Researcher: The target is a tRNA-binding protein from Solobacterium, possibly a single domain of it.

Target sequence: MAAEVKKEVSFDVFGQLDFRAGTILKVEDVEKSTKLTKLTVDLGEEEPRTIVCSLREVREDYQSVAGKQALFLVNLAPRKIMGIESHGMLVTLGYDDGIADTLLFPEHPLPNGTRAS

Starting nanobody, numbered sequentially: DVQLVESGGGLVQPGGSLRLSCAASESISGVYLMAWYRQGPGEQRELVAVIYHFGATEYADSVKGRFTISRDNAKNMVYLLMSNLRPEDTAVYYCNRGDEDPWGQGTQVTVSS

The two are predicted to dock like this:
């Protein structure tokens, strides 16, 4: 049975979120954490971003995401997570439903930084 | 800035238990992690326990199996349940959003026979 739908939001709320395609260049463990993964992500910007996520905790085969394109929320304020400054969030499916996390892939390869709508 | 107020410390005998509380002035449901740290006399502040927004927890080896971190987002509270306390657990305990300013004043835990 699917989870109950959250409260309705206006289209304006959706419009404030900036989701983009990016390529995961590296997948590294976070020192002193058994739960966190550090991603180096090419989002079509001058330099790649560091994004901390929980893939190690929520799926067995977390190293295999290296080289893949996925969906990222890019306009989160940067924050320090276990000593690492993280710039954005990897968007996945499954965690809240008790399913091993899976990525959202573009149907076809895209230029990095391509925006969702 | 968020204000963090720790409480629940005190004097306890070895083998005893205490529950520490951390009240946050801003919502904690939107933060990536909350953590407890401790600092003994003349020592560096050390990480004790972490709870992530996705519910997973991590603990320092020295407290694993004895301490439990939890959070109540509705009340804006983080807790540390400490069991089977030892003299080496004596410290000022702080909660924080991941080693970031500002820090609260902490709450003293003293374990002595």
């Amino acid at each position: 049975m699917a989870a109950e739908v959250k409260k309705e939001v206006s289209f304006d709320v959706f419009g404030q979120l900036d989701f983009r395609a990016g390529t995961i260049l590296k997948v590294e463990d976070v020192e002193k954490s058994t739960k966190l993964t550090k991603l180096t992500v090419d989002l079509g910007e001058e330099e790649p971003r560091t994004i901390v996520c929980s893939l190690r905790e929520v799926r067995e085969d977390y190293q295999s995401v290296a080289g893949k394109q996925a969906l990222f929320l890019v306009n989160l304020a940067p924050r320090k997570i276990m000593g690492i400054e993280s710039h954005g969030m990897l968007v996945t499916l499954g965690y809240d439903d008790g399913i091993a996390d899976t990525l959202l892939f573009p149907e076809h390869p895209l230029p990095n930084g391509t925006r969702a709508s | 800035d968020v204000q963090l107020v720790e409480s629940g410390g005190g004097l306890v005998q070895p083998g005893g238990s205490l529950r520490l509380s951390c009240a946050a002035s801003e919502s904690i449901s939107g933060v990536y992690l909350m953590a407890w740290y401790r600092q003994g006399p003349g020592e560096q502040r050390e990480l004790v326990a972490v709870i992530y927004h996705f519910g997973a927890t991590e603990y320092a080896d020295s407290v694993k199996g004895r301490f439990t971190i939890s959070r109540d987002n509705a009340k804006n509270m983080v807790y540390l349940l400490m069991s089977n306390l030892r003299p080496e657990d004596t410290a000022v305990y702080y909660c924080n959003r991941g080693d970031e300013d500002p820090w609260g004043q902490g709450t003293q835990v003293t374990v002595s026979s």

Modeller: All structures here are predicted, and outcomes come from scoring their interfaces, not from measurement.

Researcher: The first round makes the binder substitutions Y52H and E100H. What happens?

Modeller: The starting design has no reliable placement on the target, so neither original residue has assignable contacts. The variant ranks worse. It too lacks a dependable pose, leaving no contacts to explain the difference.

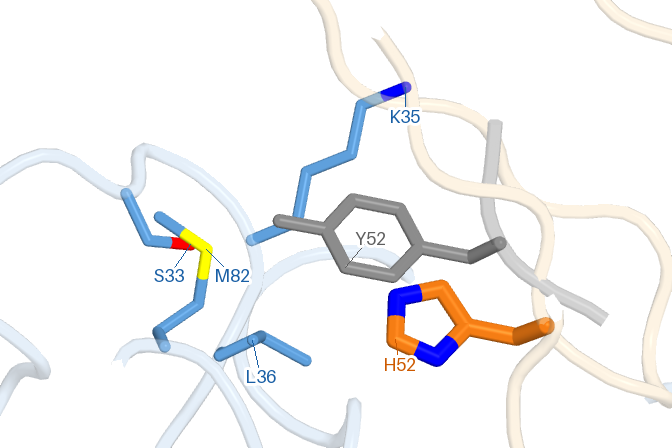
Y52H near target Ser33, Lys35 and Leu36, with the old side chain gray, the new one orange and target residues blue. Only one of the repeated predictions is pictured each time, with dashes for its possible hydrogen bonds; the discussion ignores those that don't recur across predictions.

Researcher: What about S29Y, H53R and E100D on that same unplaced design?

Modeller: This ranks far better and becomes the template, the design that further substitutions build on. Binder Tyr29 lies against target Tyr95 and Asp96, hydrogen-bonding to the latter. Binder Arg53 meets target Tyr95, forms a salt bridge with Asp101 and makes a backbone hydrogen bond to Glu57. Binder Asp100 has no consistent partner. The first two plausibly anchor the pose, though no substitution is isolated.

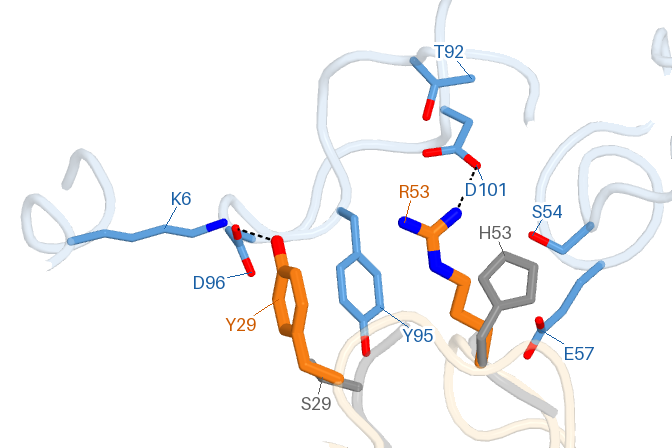
H53R and S29Y, with the old binder overlaid on the new pose, near target Glu57, Tyr95, Asp96 and Asp101.

Researcher: Binder Phe54 touches target Glu57, Val58, Tyr95 and Asp101, while Gly98 bonds backbone to backbone with target Met82. How do F54M and G98Y fare?

Modeller: They are far inferior by the score, and the pose becomes uncertain. Losing the ring or crowding the backbone pairing could each be responsible.

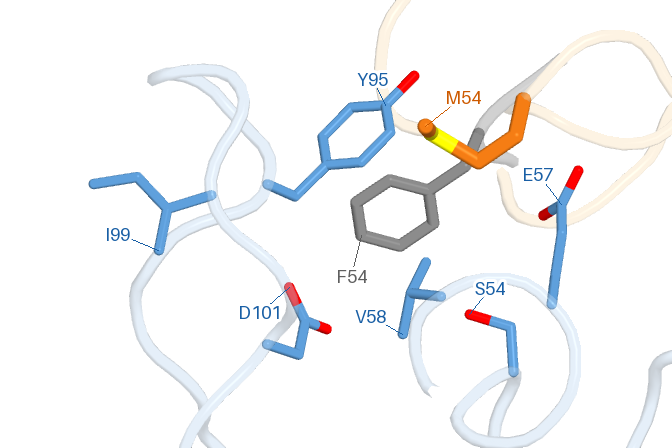
F54M among target Glu57, Val58, Tyr95 and Asp101.

Researcher: And Y52W? The tyrosine hydrogen-bonds to target Ser33 and rests against Lys35, Leu36 and Glu57.

Modeller: It is predicted to be strongly deleterious. Tryptophan touches all four but makes no hydrogen bond, and binder Leu33 and Ala56 lose their packing on target Leu36 and Lys35. The larger ring probably displaces its neighbours.

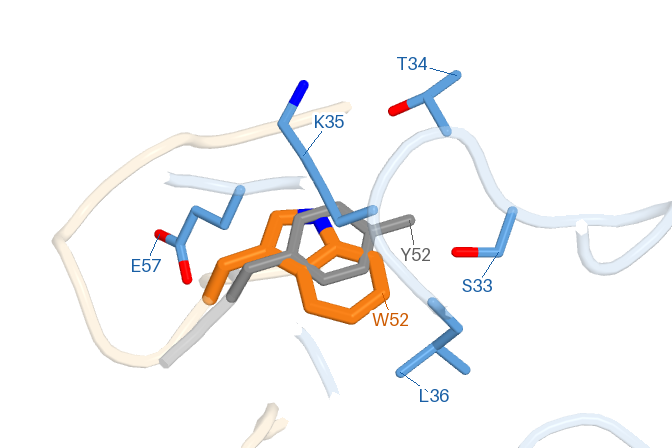
Y52W beside target Ser33, Lys35, Leu36 and Glu57.

Researcher: Binder Gly55 makes a backbone hydrogen bond to target Glu57. What does G55F do?

Modeller: It ranks worse. That bond survives and binder Glu58 gains one to the target's Thr34 backbone, but binder Phe54 leaves target Asp101, and framework Asn73 loses its bond to target Tyr95. Added bulk may shift the loop.

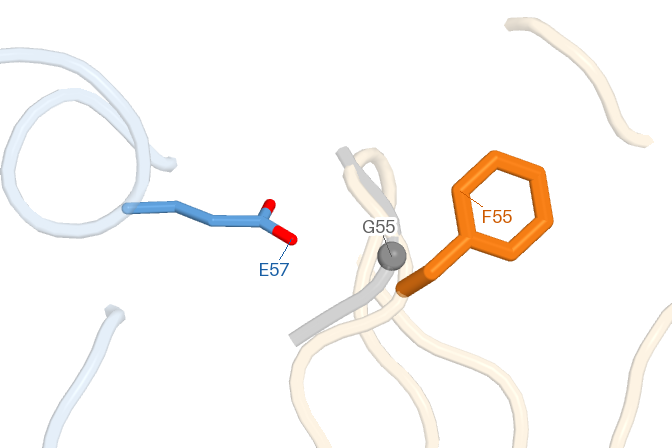
G55F next to target Glu57.

Researcher: Suppose F54L alone replaces the ring lying on target Glu57, Val58, Tyr95 and Asp101.

Modeller: The design ranks far worse, with no dependable placement. Leucine is also hydrophobic, so this patch seems to need the broad, flat surface of an aromatic ring.

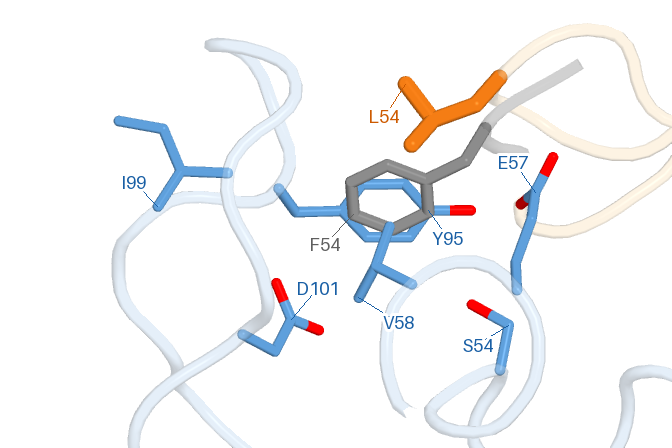
F54L among target Glu57, Val58, Tyr95 and Asp101.

Researcher: What of R53T, where arginine contacts target Tyr95 and pairs with Asp101?

Modeller: By the score it is far inferior. Threonine keeps the backbone bond to target Glu57 and both touches and hydrogen-bonds Tyr95, but forms no salt bridge. Despite gains elsewhere, binder Tyr29 and Asn73 lose target Tyr95, and binder Phe54 loses target Asp101. Arginine's long side chain may support that whole cluster.

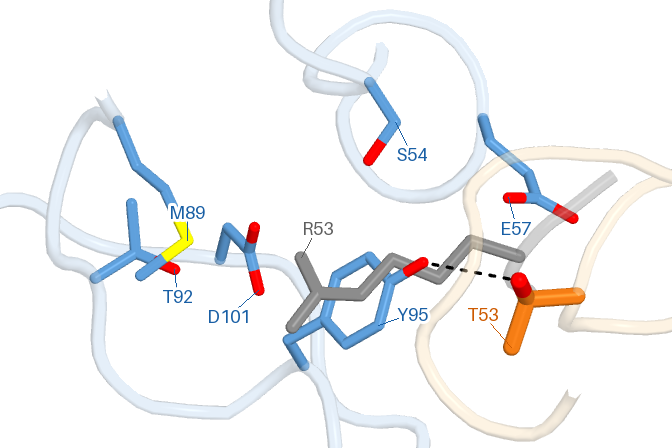
R53T near target Glu57, Tyr95 and Asp101.

Researcher: And G55L, at the glycine whose backbone bonds to target Glu57?

Modeller: It is predicted to be deleterious. As with phenylalanine, the bond stays and binder Glu58 reaches the target's Thr34 backbone, while binder Asn73 releases target Tyr95. This CDR2 position may depend on glycine's small size or backbone freedom.

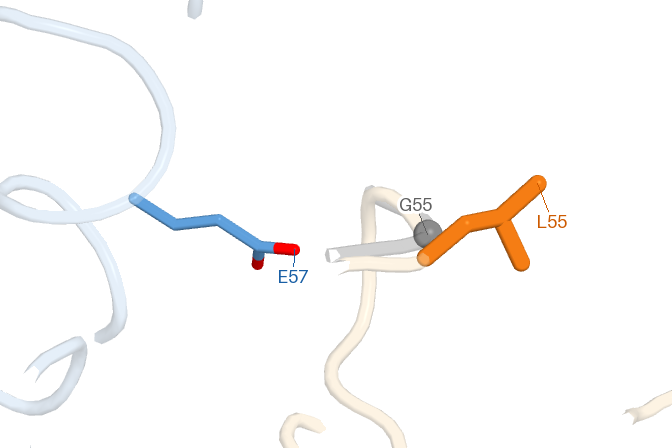
G55L next to target Glu57.

Researcher: Y52A changes the tyrosine contacting target Ser33, Lys35, Leu36 and Glu57. How does it compare?

Modeller: It ranks far worse than the template and cannot be placed with confidence. A methyl group presumably replaces neither the ring's packing nor the hydroxyl's bonding.

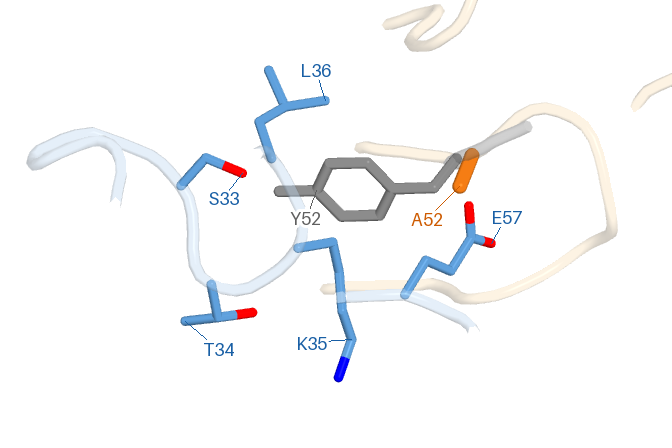
Y52A overlaid on the template's pose, near target Ser33, Lys35, Leu36 and Glu57.

Researcher: What if Y52W comes with R53W, changing the partners of target Ser33 and Asp101 together?

Modeller: The pair is far inferior by the score. No reliable pose emerges; two adjacent bulky rings may not fit, although Y52W is already strongly deleterious alone.

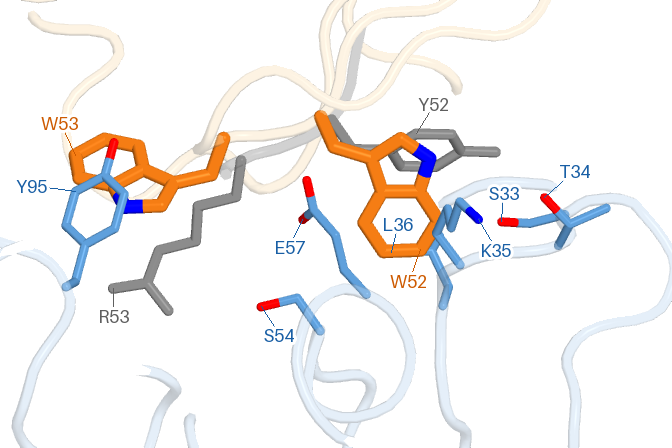
Y52W and R53W overlaid on the template's pose, near target Ser33, Glu57 and Tyr95.

Researcher: Next are E58D and R97Y. The glutamate touches and hydrogen-bonds target Thr34, and the arginine sits near target Arg79.

Modeller: This ranks better, and both enter the template. Binder Asp58 keeps the Thr34 contacts, while Tyr97 only grazes target Arg79 and Ile81. Relief of repulsion between positive charges is a likely reason, though this round doesn't separate the substitutions.

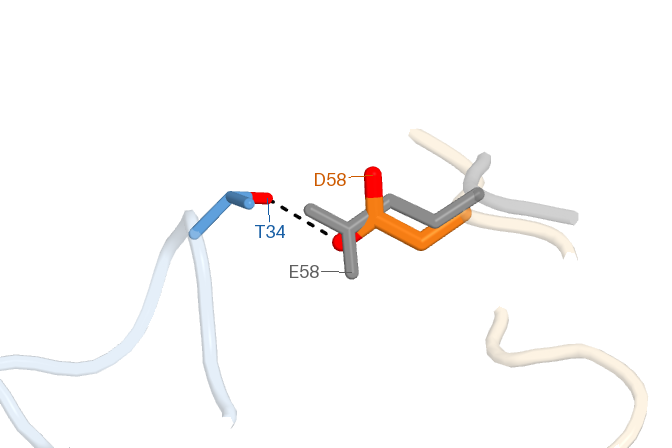
E58D beside target Thr34.

Researcher: Binder Tyr32, in CDR1, rests on target Cys53 and Ser54. What follows from Y32P?

Modeller: The result is far superior by the score and becomes the template. Proline sits against target Ile81, and its compact, rigid ring may settle the loop. Binder Arg53 loses its salt bridge to target Asp101, so that pairing appears dispensable here.

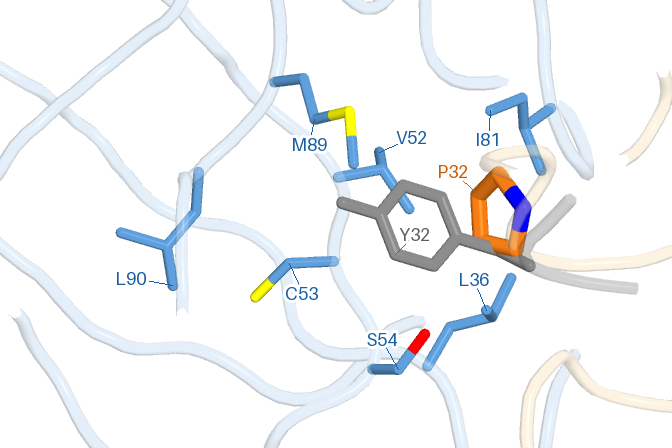
Y32P near target Cys53, Ser54 and Ile81.

Researcher: How about G55R with D100S? The glycine bonds to target Glu57; the aspartate now touches target Arg79 and Lys80, bonding to the latter's backbone.

Modeller: Together they rank worse. Both bonds persist, but serine misses Arg79. Binder Glu26 gains a salt bridge there and Pro32 reaches target Cys53, while binder Tyr29 and Arg53 lose contacts around target Tyr95. Either a crowded loop or the removed negative charge could be responsible.

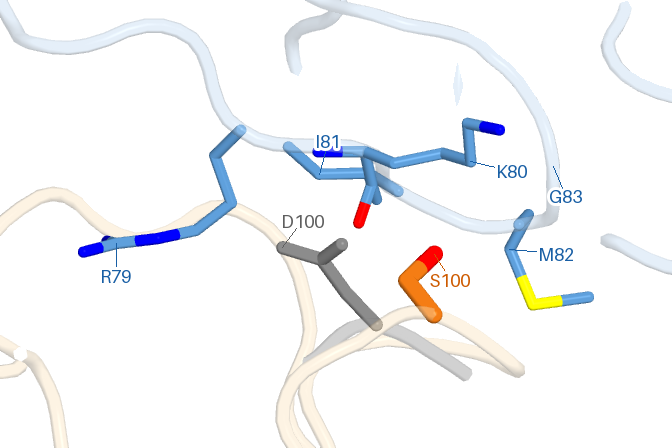
D100S beside target Arg79 and Lys80.

Researcher: D58E restores glutamate where aspartate touches and bonds target Thr34. Does it matter?

Modeller: It is predicted to be neutral, and the template keeps Asp58. Glutamate makes the same contacts, though binder Tyr52 loses a bond to the target's Thr34 backbone. Either acid seems to serve, suggesting that R97Y drives their earlier joint gain.

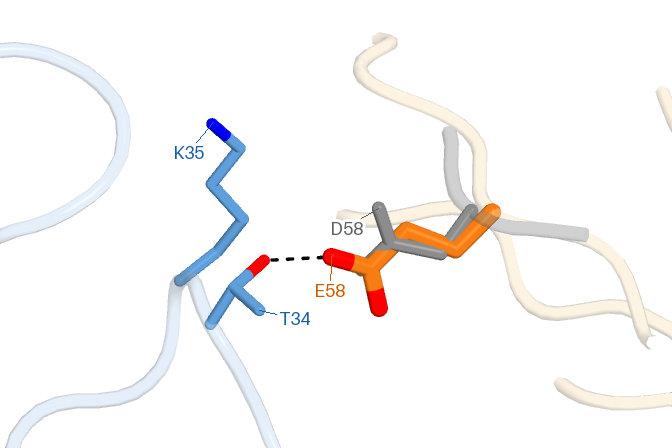
D58E beside target Thr34 and Lys35.

Researcher: And L33V with Y97K? The leucine lies against target Leu36 and Met82, the tyrosine against target Arg79.

Modeller: That design ranks far worse. Valine retains Leu36 but not Met82, lysine merely brushes target Lys80 and Ile81, and binder Phe54 loses target Ser54. Shorter hydrophobic reach and a positive charge beside a basic patch may both contribute.

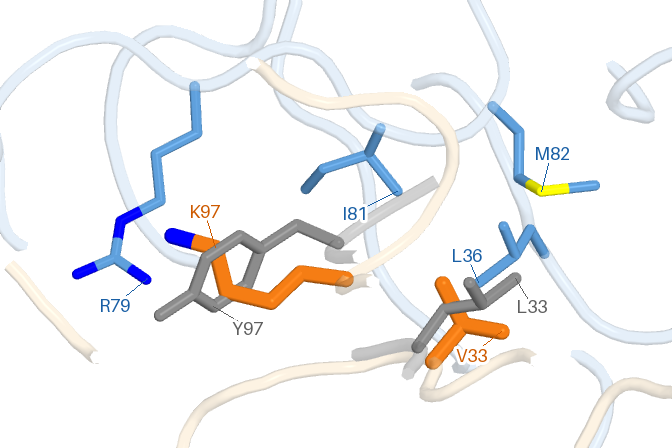
L33V and Y97K near target Leu36, Arg79, Ile81 and Met82.

Researcher: What does Y52W do on this template, where the tyrosine bonds to target Ser33 and the Thr34 backbone?

Modeller: Again it is far inferior by the score. Tryptophan still packs but makes neither bond, binder Leu33 loses target Leu36, and binder Asp58 loses target Thr34. Tyrosine's size and hydroxyl both seem to matter.

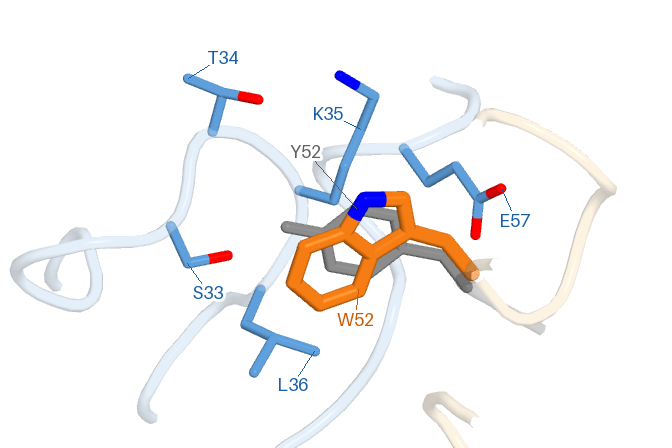
Y52W beside target Ser33, Thr34, Lys35 and Leu36.

Researcher: Consider Y52N and Y97R, at the tyrosines contacting the target's Ser33 loop and Arg79 respectively.

Modeller: They are predicted to be strongly deleterious, leaving no trustworthy pose. Asparagine probably cannot fill the ring's space, and arginine may restore repulsion, but their shares are unknown.

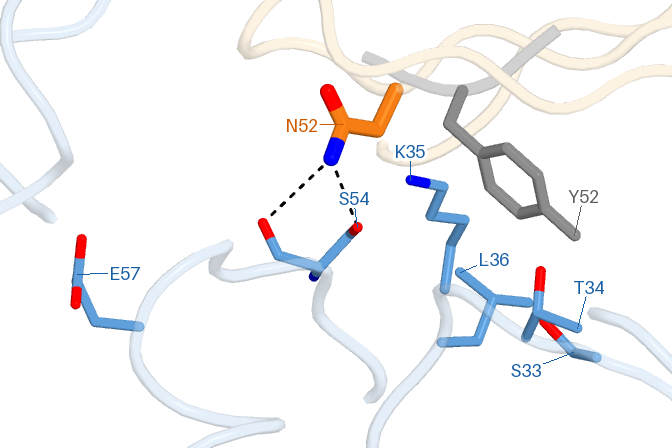
Y52N near target Ser33, Thr34, Leu36 and Glu57.

Researcher: What about P32D, Y97A and D100G? The proline touches target Ile81, the tyrosine Arg79, and the aspartate Arg79 and Lys80.

Modeller: The combination ranks far worse. Binder Asp32 touches target Cys53, hydrogen-bonds Ser54 and forms a salt bridge with Arg79. However, alanine has no stable partner, glycine only skims target Lys80, and binder Tyr52, Arg53 and Phe54 each lose a contact. The new polar interactions apparently cannot offset the lost packing.

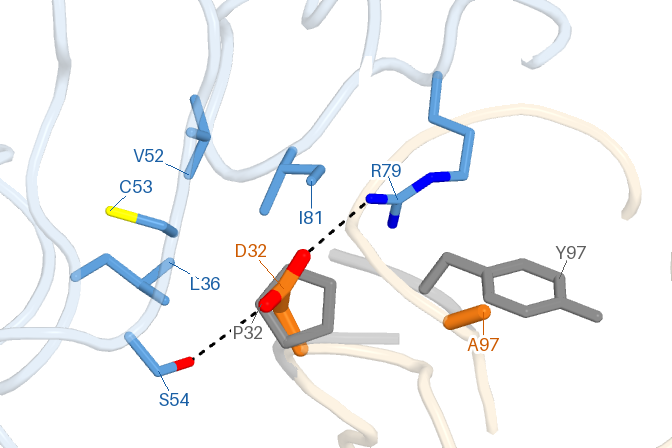
P32D and Y97A near target Cys53, Ser54, Arg79 and Ile81.

Researcher: Which design is best overall?

Modeller: The template carrying S29Y, Y32P, H53R, E58D, R97Y and E100D. It ranks far better than the start, with a confidently predicted interface.

Its sequence: DVQLVESGGGLVQPGGSLRLSCAASESIYGVPLMAWYRQGPGEQRELVAVIYRFGATDYADSVKGRFTISRDNAKNMVYLLMSNLRPEDTAVYYCNYGDDDPWGQGTQVTVSS

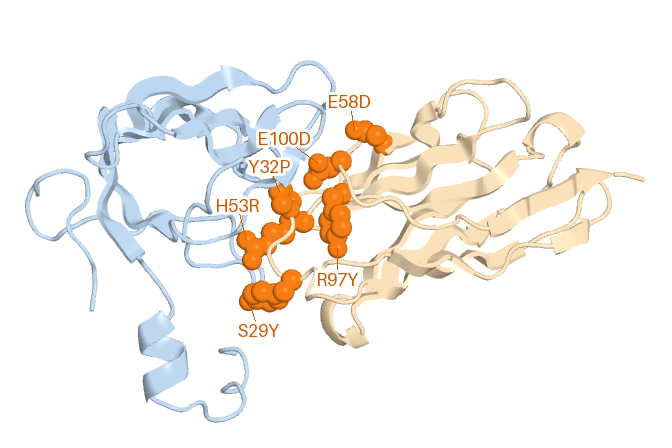
The whole final complex, with the target pale blue, the binder pale orange and side chains that differ from the start as orange spheres.

Researcher: What does this target want from a binder?

Modeller: The predictions favor an interface centred on CDR2, whose backbone from positions 53 to 56 hydrogen-bonds target Glu57. They prefer tyrosine at 52 against the target's Ser33 to Leu36 loop, arginine at 53 and phenylalanine at 54 around target Tyr95, and glycine at 55. Either acid at 58 suits target Thr34.

In CDR1, the favored design sets Tyr29 on target Tyr95 and Asp96, compact Pro32 on target Ile81, and hydrophobic Leu33 on target Leu36 and Met82. In CDR3, uncharged Tyr97 and acidic Asp100 face the target's basic Arg79 and Lys80 patch, while binder Gly98 pairs with the target's Met82 backbone. In these two loops, only the proline's benefit is isolated.

The predictions argue against enlarging or shrinking binder Tyr52, shortening Arg53, removing the ring at 54, adding bulk at 55 and, less certainly, placing positive charge at 97.